# An antibody Fv against a helical face of dynein light chain

The starting design was an antibody Fv whose loops sat across a largely helical face of its target, a dynein light chain from Oligohymenophorea.

Target: MDSGSEEEVQIPENTPPYKVRYQDMDTKLVKDVVRKAEELFEKYPLENNVAVELVQWVKNQPQFKIGEGQWQCIIGENFGCSLTFDAKVLVFFDLESNRKSILLFKSG

Starting design: VH: EVQLVESGGGLVQPGGSLRLSCAASGYTFNTGGMNWVRQAPGKGLEWVGWIHISTGYTTYAADFKRRFTFSLDTSKSTAYLQMNSLRAEDTAVYYCAKIFGKDRDTGKMEYVWGQGTLVTVSS VL: DIQMTQSPSSLSASVGDRVTITCSASQDIRGVLNWYQQKPGKAPKVLIYFANLLYSGVPSRFSGSGSGTDFTLTISSLQPEDFATYYCQQTYEDPYTFGQGTKVEIK

All structures and outcomes here came from computation, not from measurement. Numbering is sequential along each chain; antibody residues are marked VH or VL, and unmarked residues are the target's.

The interface centred on target Glu42, Lys43, Tyr44 and Pro45. All three VH loops hydrogen-bonded to Glu42, the backbone of CDR-L3 held Lys43, and VL Val32 and VL Phe50 rested against Tyr44. Further out, VL Arg30 formed a salt bridge with Glu53.

## The VL loops around Lys43 and Tyr44

The first mutant changed VL Leu53 to Thr and VL Tyr92 to Phe. The leucine had no steady target contact, while the tyrosine's backbone hydrogen-bonded to Lys43. Predicted affinity was lower, and no reliable pose emerged. Phenylalanine can make the same backbone bond, so the contacts did not explain the loss.

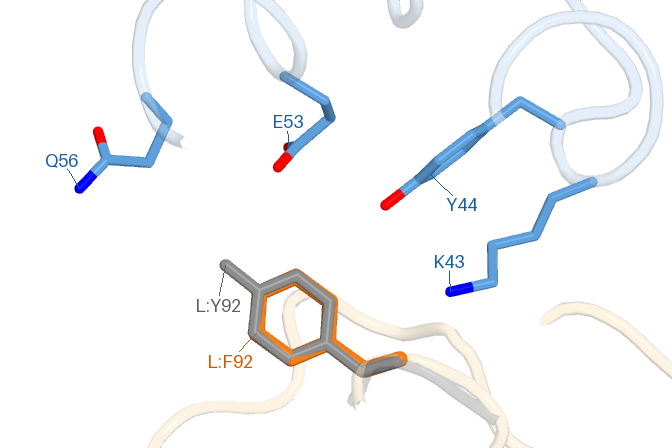
VL Tyr92 to Phe, with the old side chain gray, the new one orange, and target Lys43, Tyr44, Glu53 and Gln56 blue. Throughout, dashed lines are the polar contacts of just the one model drawn; some don't hold up in repeat predictions, and the text doesn't count them.

VL Tyr92 to Phe came up again, with VH Thr31 to Ile and VL Arg30 to Gly. The threonine had grazed Glu42, and the arginine had paired with Glu53. This mutant was predicted to bind worse and could not be placed with confidence. Removing the salt bridge was a plausible cause, though the shared phenylalanine was also suspect.

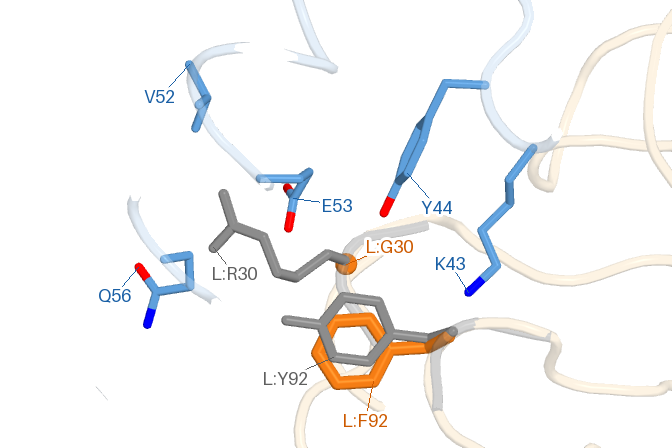
VL Tyr92 to Phe and VL Arg30 to Gly, near target Lys43, Tyr44 and Glu53.

Next came VH Thr31 to Tyr, at the fringe of Glu42, and VL Val32 to Pro, against Tyr44. The modelled interface improved, and this mutant became the parent sequence for further substitutions. Both new residues kept the old contacts. Proline may have stiffened CDR-L1 in a useful shape, but neither substitution was tested alone.

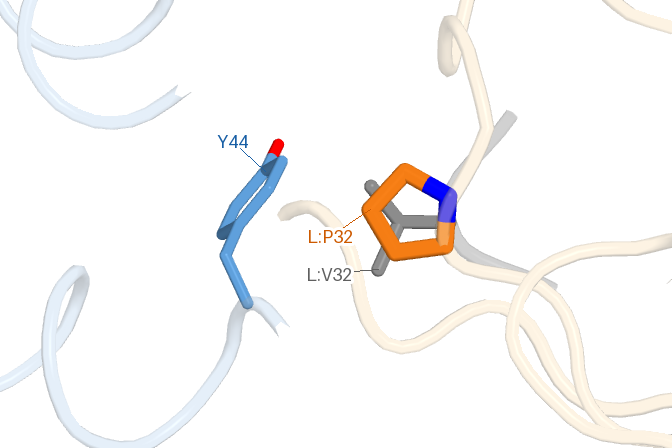
VL Val32 to Pro, beside target Tyr44.

## The central contacts and their rims

One mutant combined VH Gly56 to Ser, VL Arg30 to Glu and VL Tyr92 to Trp. The old residues had, respectively, brushed Asn14, paired with Glu53 and made a backbone bond to Lys43. Predicted affinity was far lower, with no dependable pose. A glutamate facing Glu53 would turn attraction into repulsion, and the bulky tryptophan may have added to the cost.

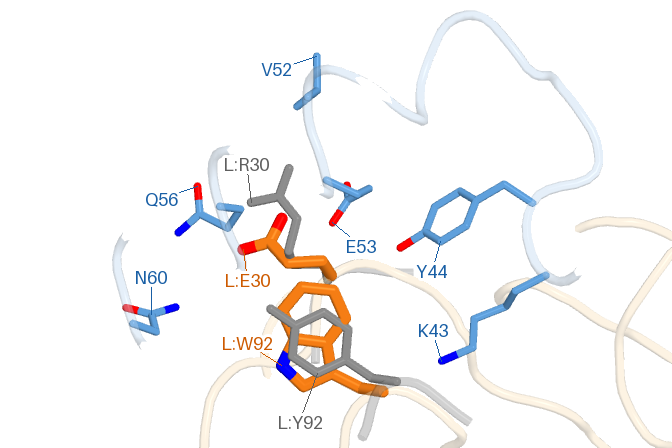
VL Tyr92 to Trp and VL Arg30 to Glu, with target Lys43, Tyr44, Glu53 and Gln56.

VH Gly101 to Ser altered a residue bonded backbone to backbone with Glu42. It came with VL Tyr96 to Thr, where the ring lightly touched Glu39 and Lys43. The pair was predicted to destabilize the complex severely, and its placement was uncertain. CDR-H3 may have needed glycine's conformational freedom to present its backbone to the target.

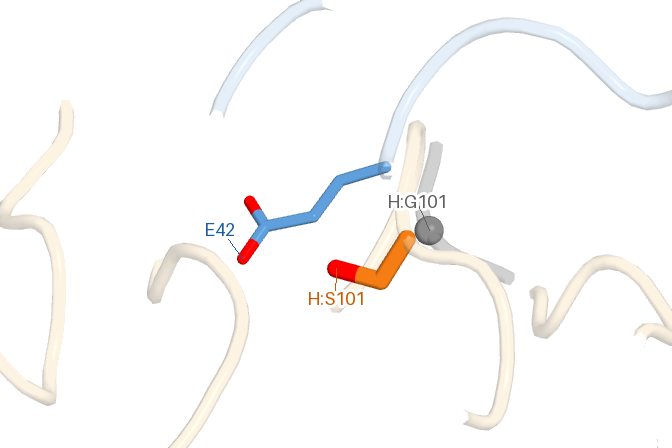
VH Gly101 to Ser, next to target Glu42.

Another mutant carried VH Thr55 to Ser, VL Pro32 to Ile and VL Leu53 to Arg. The threonine had lain against Asn14 and Pro16, with a backbone bond to Asn14; the proline had met Tyr44, and the leucine had skimmed Pro45. The modelled interface deteriorated, leaving no clear pose. Losing a methyl group or the proline's restraint could each have contributed.

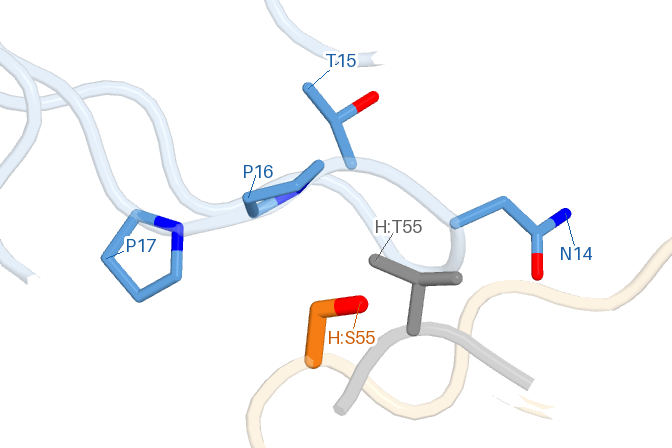
VH Thr55 to Ser, by the target loop from Asn14 to Pro17.

VH Tyr31 to His, at the edge of Glu42, was paired with VL Phe50 to Leu, where the ring had covered Tyr44 and Pro45. Predicted affinity was about the same, so the parent sequence stayed. Leucine kept Tyr44 but not Pro45, and VH Lys102 lost its bond to the Tyr44 backbone. A smaller hydrophobic side chain apparently sufficed in this combination.

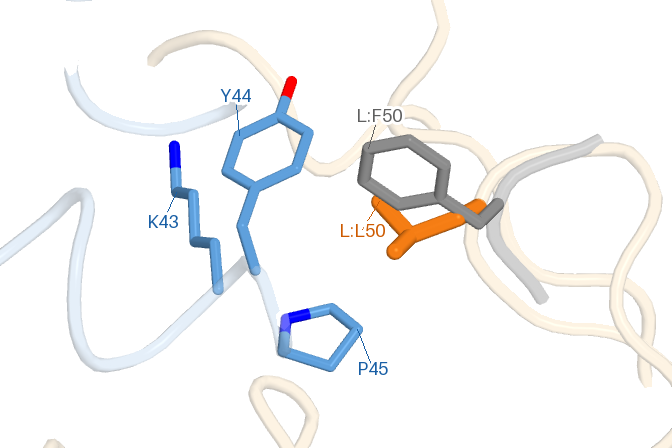
VL Phe50 to Leu, with target Lys43, Tyr44 and Pro45.

VH Ser54 to Arg, VH Gly56 to Arg and VL Tyr96 to Ile all replaced glancing contacts: the serine's with Glu38, the glycine's with Asn14, and the tyrosine's with Glu39 and Lys43. Expected affinity hardly moved, and none was kept. In a shifted pose, VH Arg54 formed a salt bridge with Glu38 and leaned on Pro16, VH Arg56 reached Ile11 and Pro12, and VH Thr55 bonded backbone to backbone with Asn14. VL Ile96 made no steady contact. The cost of ordering and desolvating two arginines may have offset the gains.

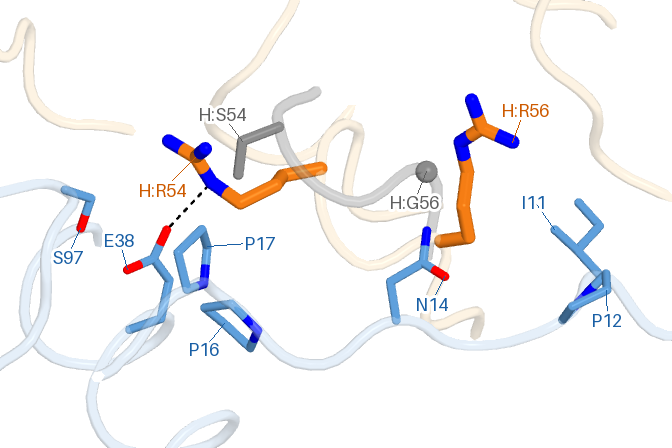
VH Ser54 to Arg and VH Gly56 to Arg, among target Ile11, Pro12, Pro16 and Glu38.

VH Tyr31 to Asn and VL Arg30 to Tyr changed a light contact with Glu42 and the partner of Glu53. This was expected to reduce affinity sharply, and it gave no trustworthy pose. Tyrosine, like glycine and glutamate before it, lacked the positive charge, which suggested that the salt bridge mattered.

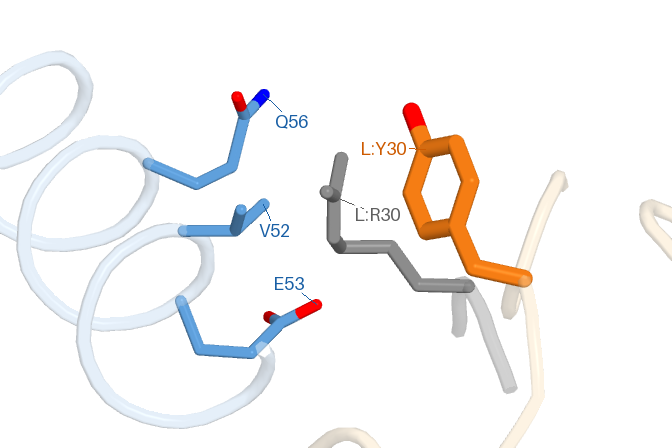
VL Arg30 to Tyr, near target Val52, Glu53 and Gln56.

VH Phe100 to Leu and VL Tyr92 to His both involved Lys43, which the first had packed against and the second had bonded through its backbone. The mutant was predicted to bind worse, and its pose was unresolved. Leucine may have covered the lysine less well. Every replacement of VL Tyr92 had also accompanied a loss, though never on its own.

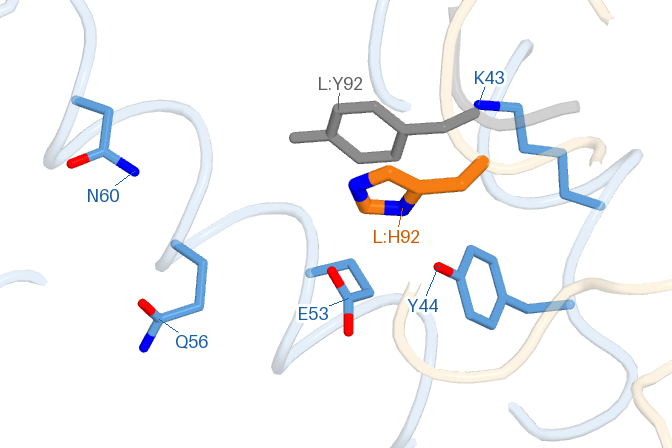
VL Tyr92 to His, with target Lys43, Tyr44, Glu53 and Gln56.

VL Tyr49 to Arg changed a framework residue with no steady target contact, while VL Tyr96 to Ile again removed the ring near Glu39 and Lys43. The modelled interface deteriorated badly, with no reliable placement. Since the isoleucine had been tolerated earlier, suspicion fell on the arginine, which perhaps disturbed the support for neighbouring loops.

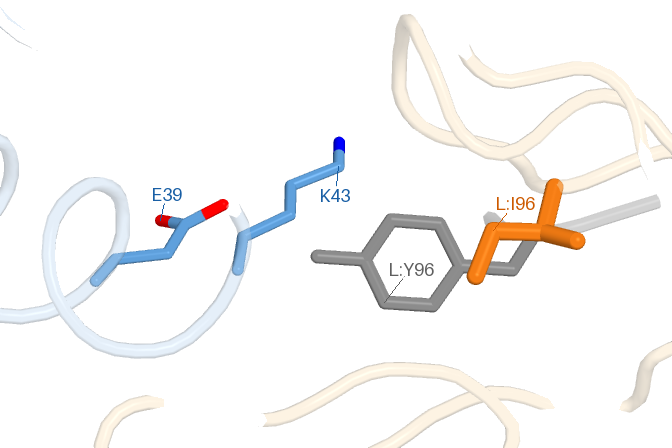
VL Tyr96 to Ile, beside target Glu39 and Lys43.

## The helix from Arg35 to Lys43 and the adjoining loop

The next mutant combined VH Thr55 to Asp, VL Leu53 to Gln and VL Tyr96 to Glu. The threonine had sat on Asn14 and Pro16, the leucine had grazed Pro45, and the tyrosine had brushed Glu39 and Lys43. Predicted affinity was far higher, and all three entered the parent sequence.

The pose shifted, with new salt bridges from VH Asp55 to Arg35 and from VL Glu96 to Lys43; VL Gln53 had no steady contact. VH Tyr31 settled onto Pro17 and Ser97, and the VH Gly32 backbone and VH His52 switched their hydrogen bonds from Glu42 to Glu38. VH Phe100 no longer packed against Lys43. Matching two positive charges along the helix probably drove the gain, although the individual contributions could not be separated.

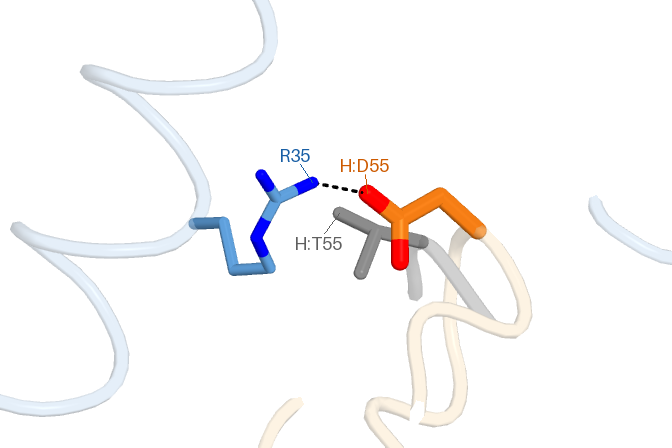
VH Thr55 to Asp, with target Arg35.

VH His52 to Tyr and VH Asp55 to Glu followed. The histidine had lain against Arg35 and bonded to Glu38, and the aspartate had paired with Arg35. The mutant was predicted to bind far worse and had no convincing pose. The negative charge was conserved, so the larger side chains or the loss of the histidine's bond were likelier causes.

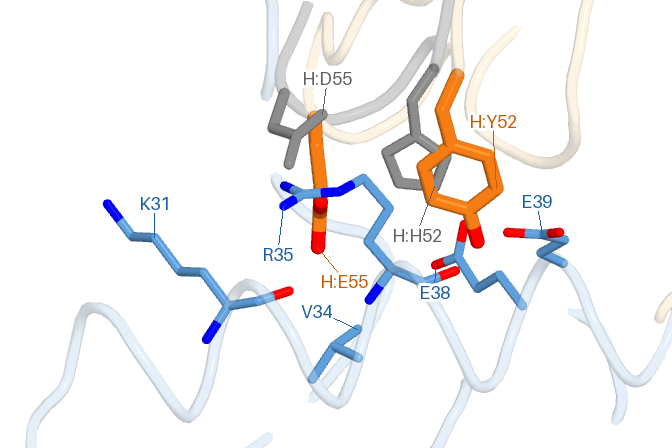
VH Asp55 to Glu and VH His52 to Tyr, near target Arg35, Glu38 and Glu39.

VH Asn30 to Phe, VH Ile99 to Met and VL Pro32 to Glu came together. The asparagine had skimmed Thr15 and Pro17, while the isoleucine had pressed on Glu42 and the proline on Tyr44. They were predicted to destabilize the complex greatly, and no pose was dependable. Burying a charge against Tyr44 was one possible reason among the three changes.

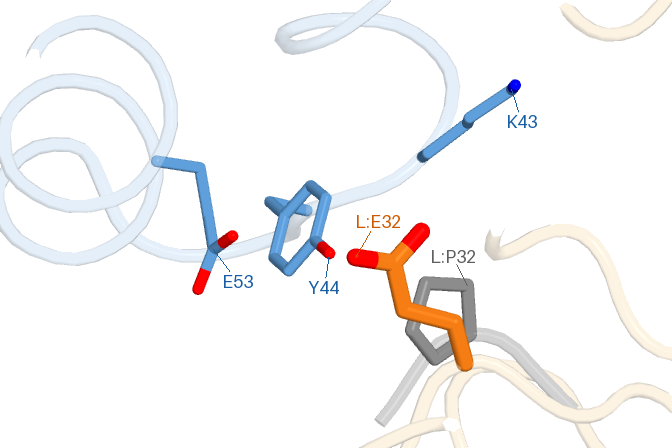
VL Pro32 to Glu, with target Lys43, Tyr44 and Glu53.

VH Gly33 to Asn added a side chain where the backbone already bonded to Glu42, and VH Met109 to Phe replaced a residue that only just reached Phe41 and Glu42. The pair was expected to enhance affinity and was carried forward. Asparagine kept the backbone bond and added a side-chain bond to Glu42, while phenylalanine lay across Glu42, Lys43 and Pro45. VH Lys102 gained a bond to the Pro45 backbone, although VL Glu96 now sat near the like-charged Glu39. Better hydrogen bonding, fuller packing or both could have accounted for the gain.

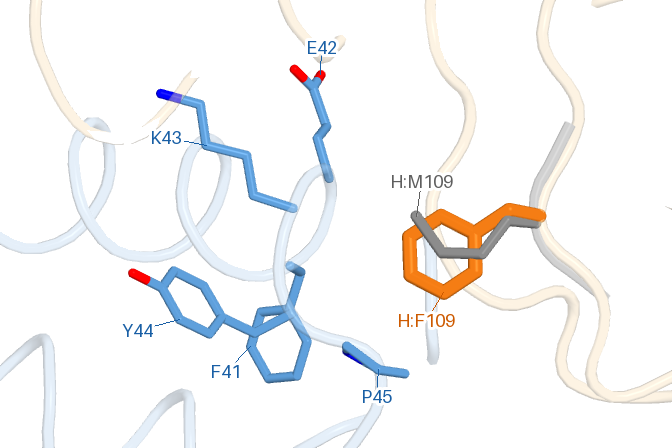
VH Met109 to Phe, beside the target stretch from Phe41 to Pro45.

VH Gly32 to Tyr, VH Asp55 to Thr and VL Thr91 to Val spanned the helix. The glycine's backbone had bonded to Glu38, the aspartate had paired with Arg35, and the threonine had held Lys43 by packing and a backbone bond. Predicted affinity was far lower, with no clear pose, so the parent sequence stood. Threonine could not keep the salt bridge, and tyrosine may have crowded the helix.

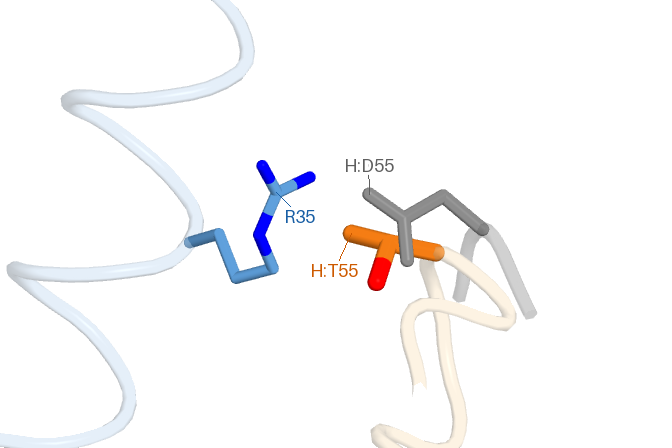
VH Asp55 to Thr, near target Arg35.

## The interface as a whole

The best design was predicted to bind far better than the start. It carried VH Tyr31, VH Asn33, VH Asp55 and VH Phe109, together with VL Pro32, VL Gln53 and VL Glu96.

Final design: VH: EVQLVESGGGLVQPGGSLRLSCAASGYTFNYGNMNWVRQAPGKGLEWVGWIHISDGYTTYAADFKRRFTFSLDTSKSTAYLQMNSLRAEDTAVYYCAKIFGKDRDTGKFEYVWGQGTLVTVSS VL: DIQMTQSPSSLSASVGDRVTITCSASQDIRGPLNWYQQKPGKAPKVLIYFANQLYSGVPSRFSGSGSGTDFTLTISSLQPEDFATYYCQQTYEDPETFGQGTKVEIK

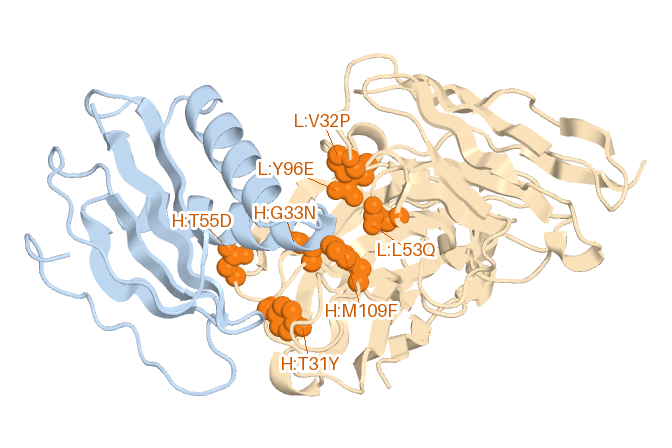
The final complex, with the target pale blue, the antibody pale orange, and side chains that differ from the start as orange spheres.

The predictions favored matching the target's charges: a short acid at VH 55 for Arg35, an acid at VL 96 for Lys43, and arginine at VL 30 for Glu53. In the final model, VH Lys98 also paired with Glu42 and VH Arg104 with Glu77. Between these, they favored compact hydrogen-bonding side chains, VH His52 for Glu38 and VH Asn33 for Glu42, and nonpolar cover for Tyr44 and Pro45 from VL Pro32, VL Phe50 and VH Phe109.

They disfavored mutants that removed the Arg35 or Glu53 salt bridge, put side chains on VH Gly32 or VH Gly101, or replaced VL Tyr49 or VL Tyr92. Extra arginines at the rim brought no net predicted benefit. Because every mutant carried several substitutions, these preferences are firmer for the combinations than for any single residue.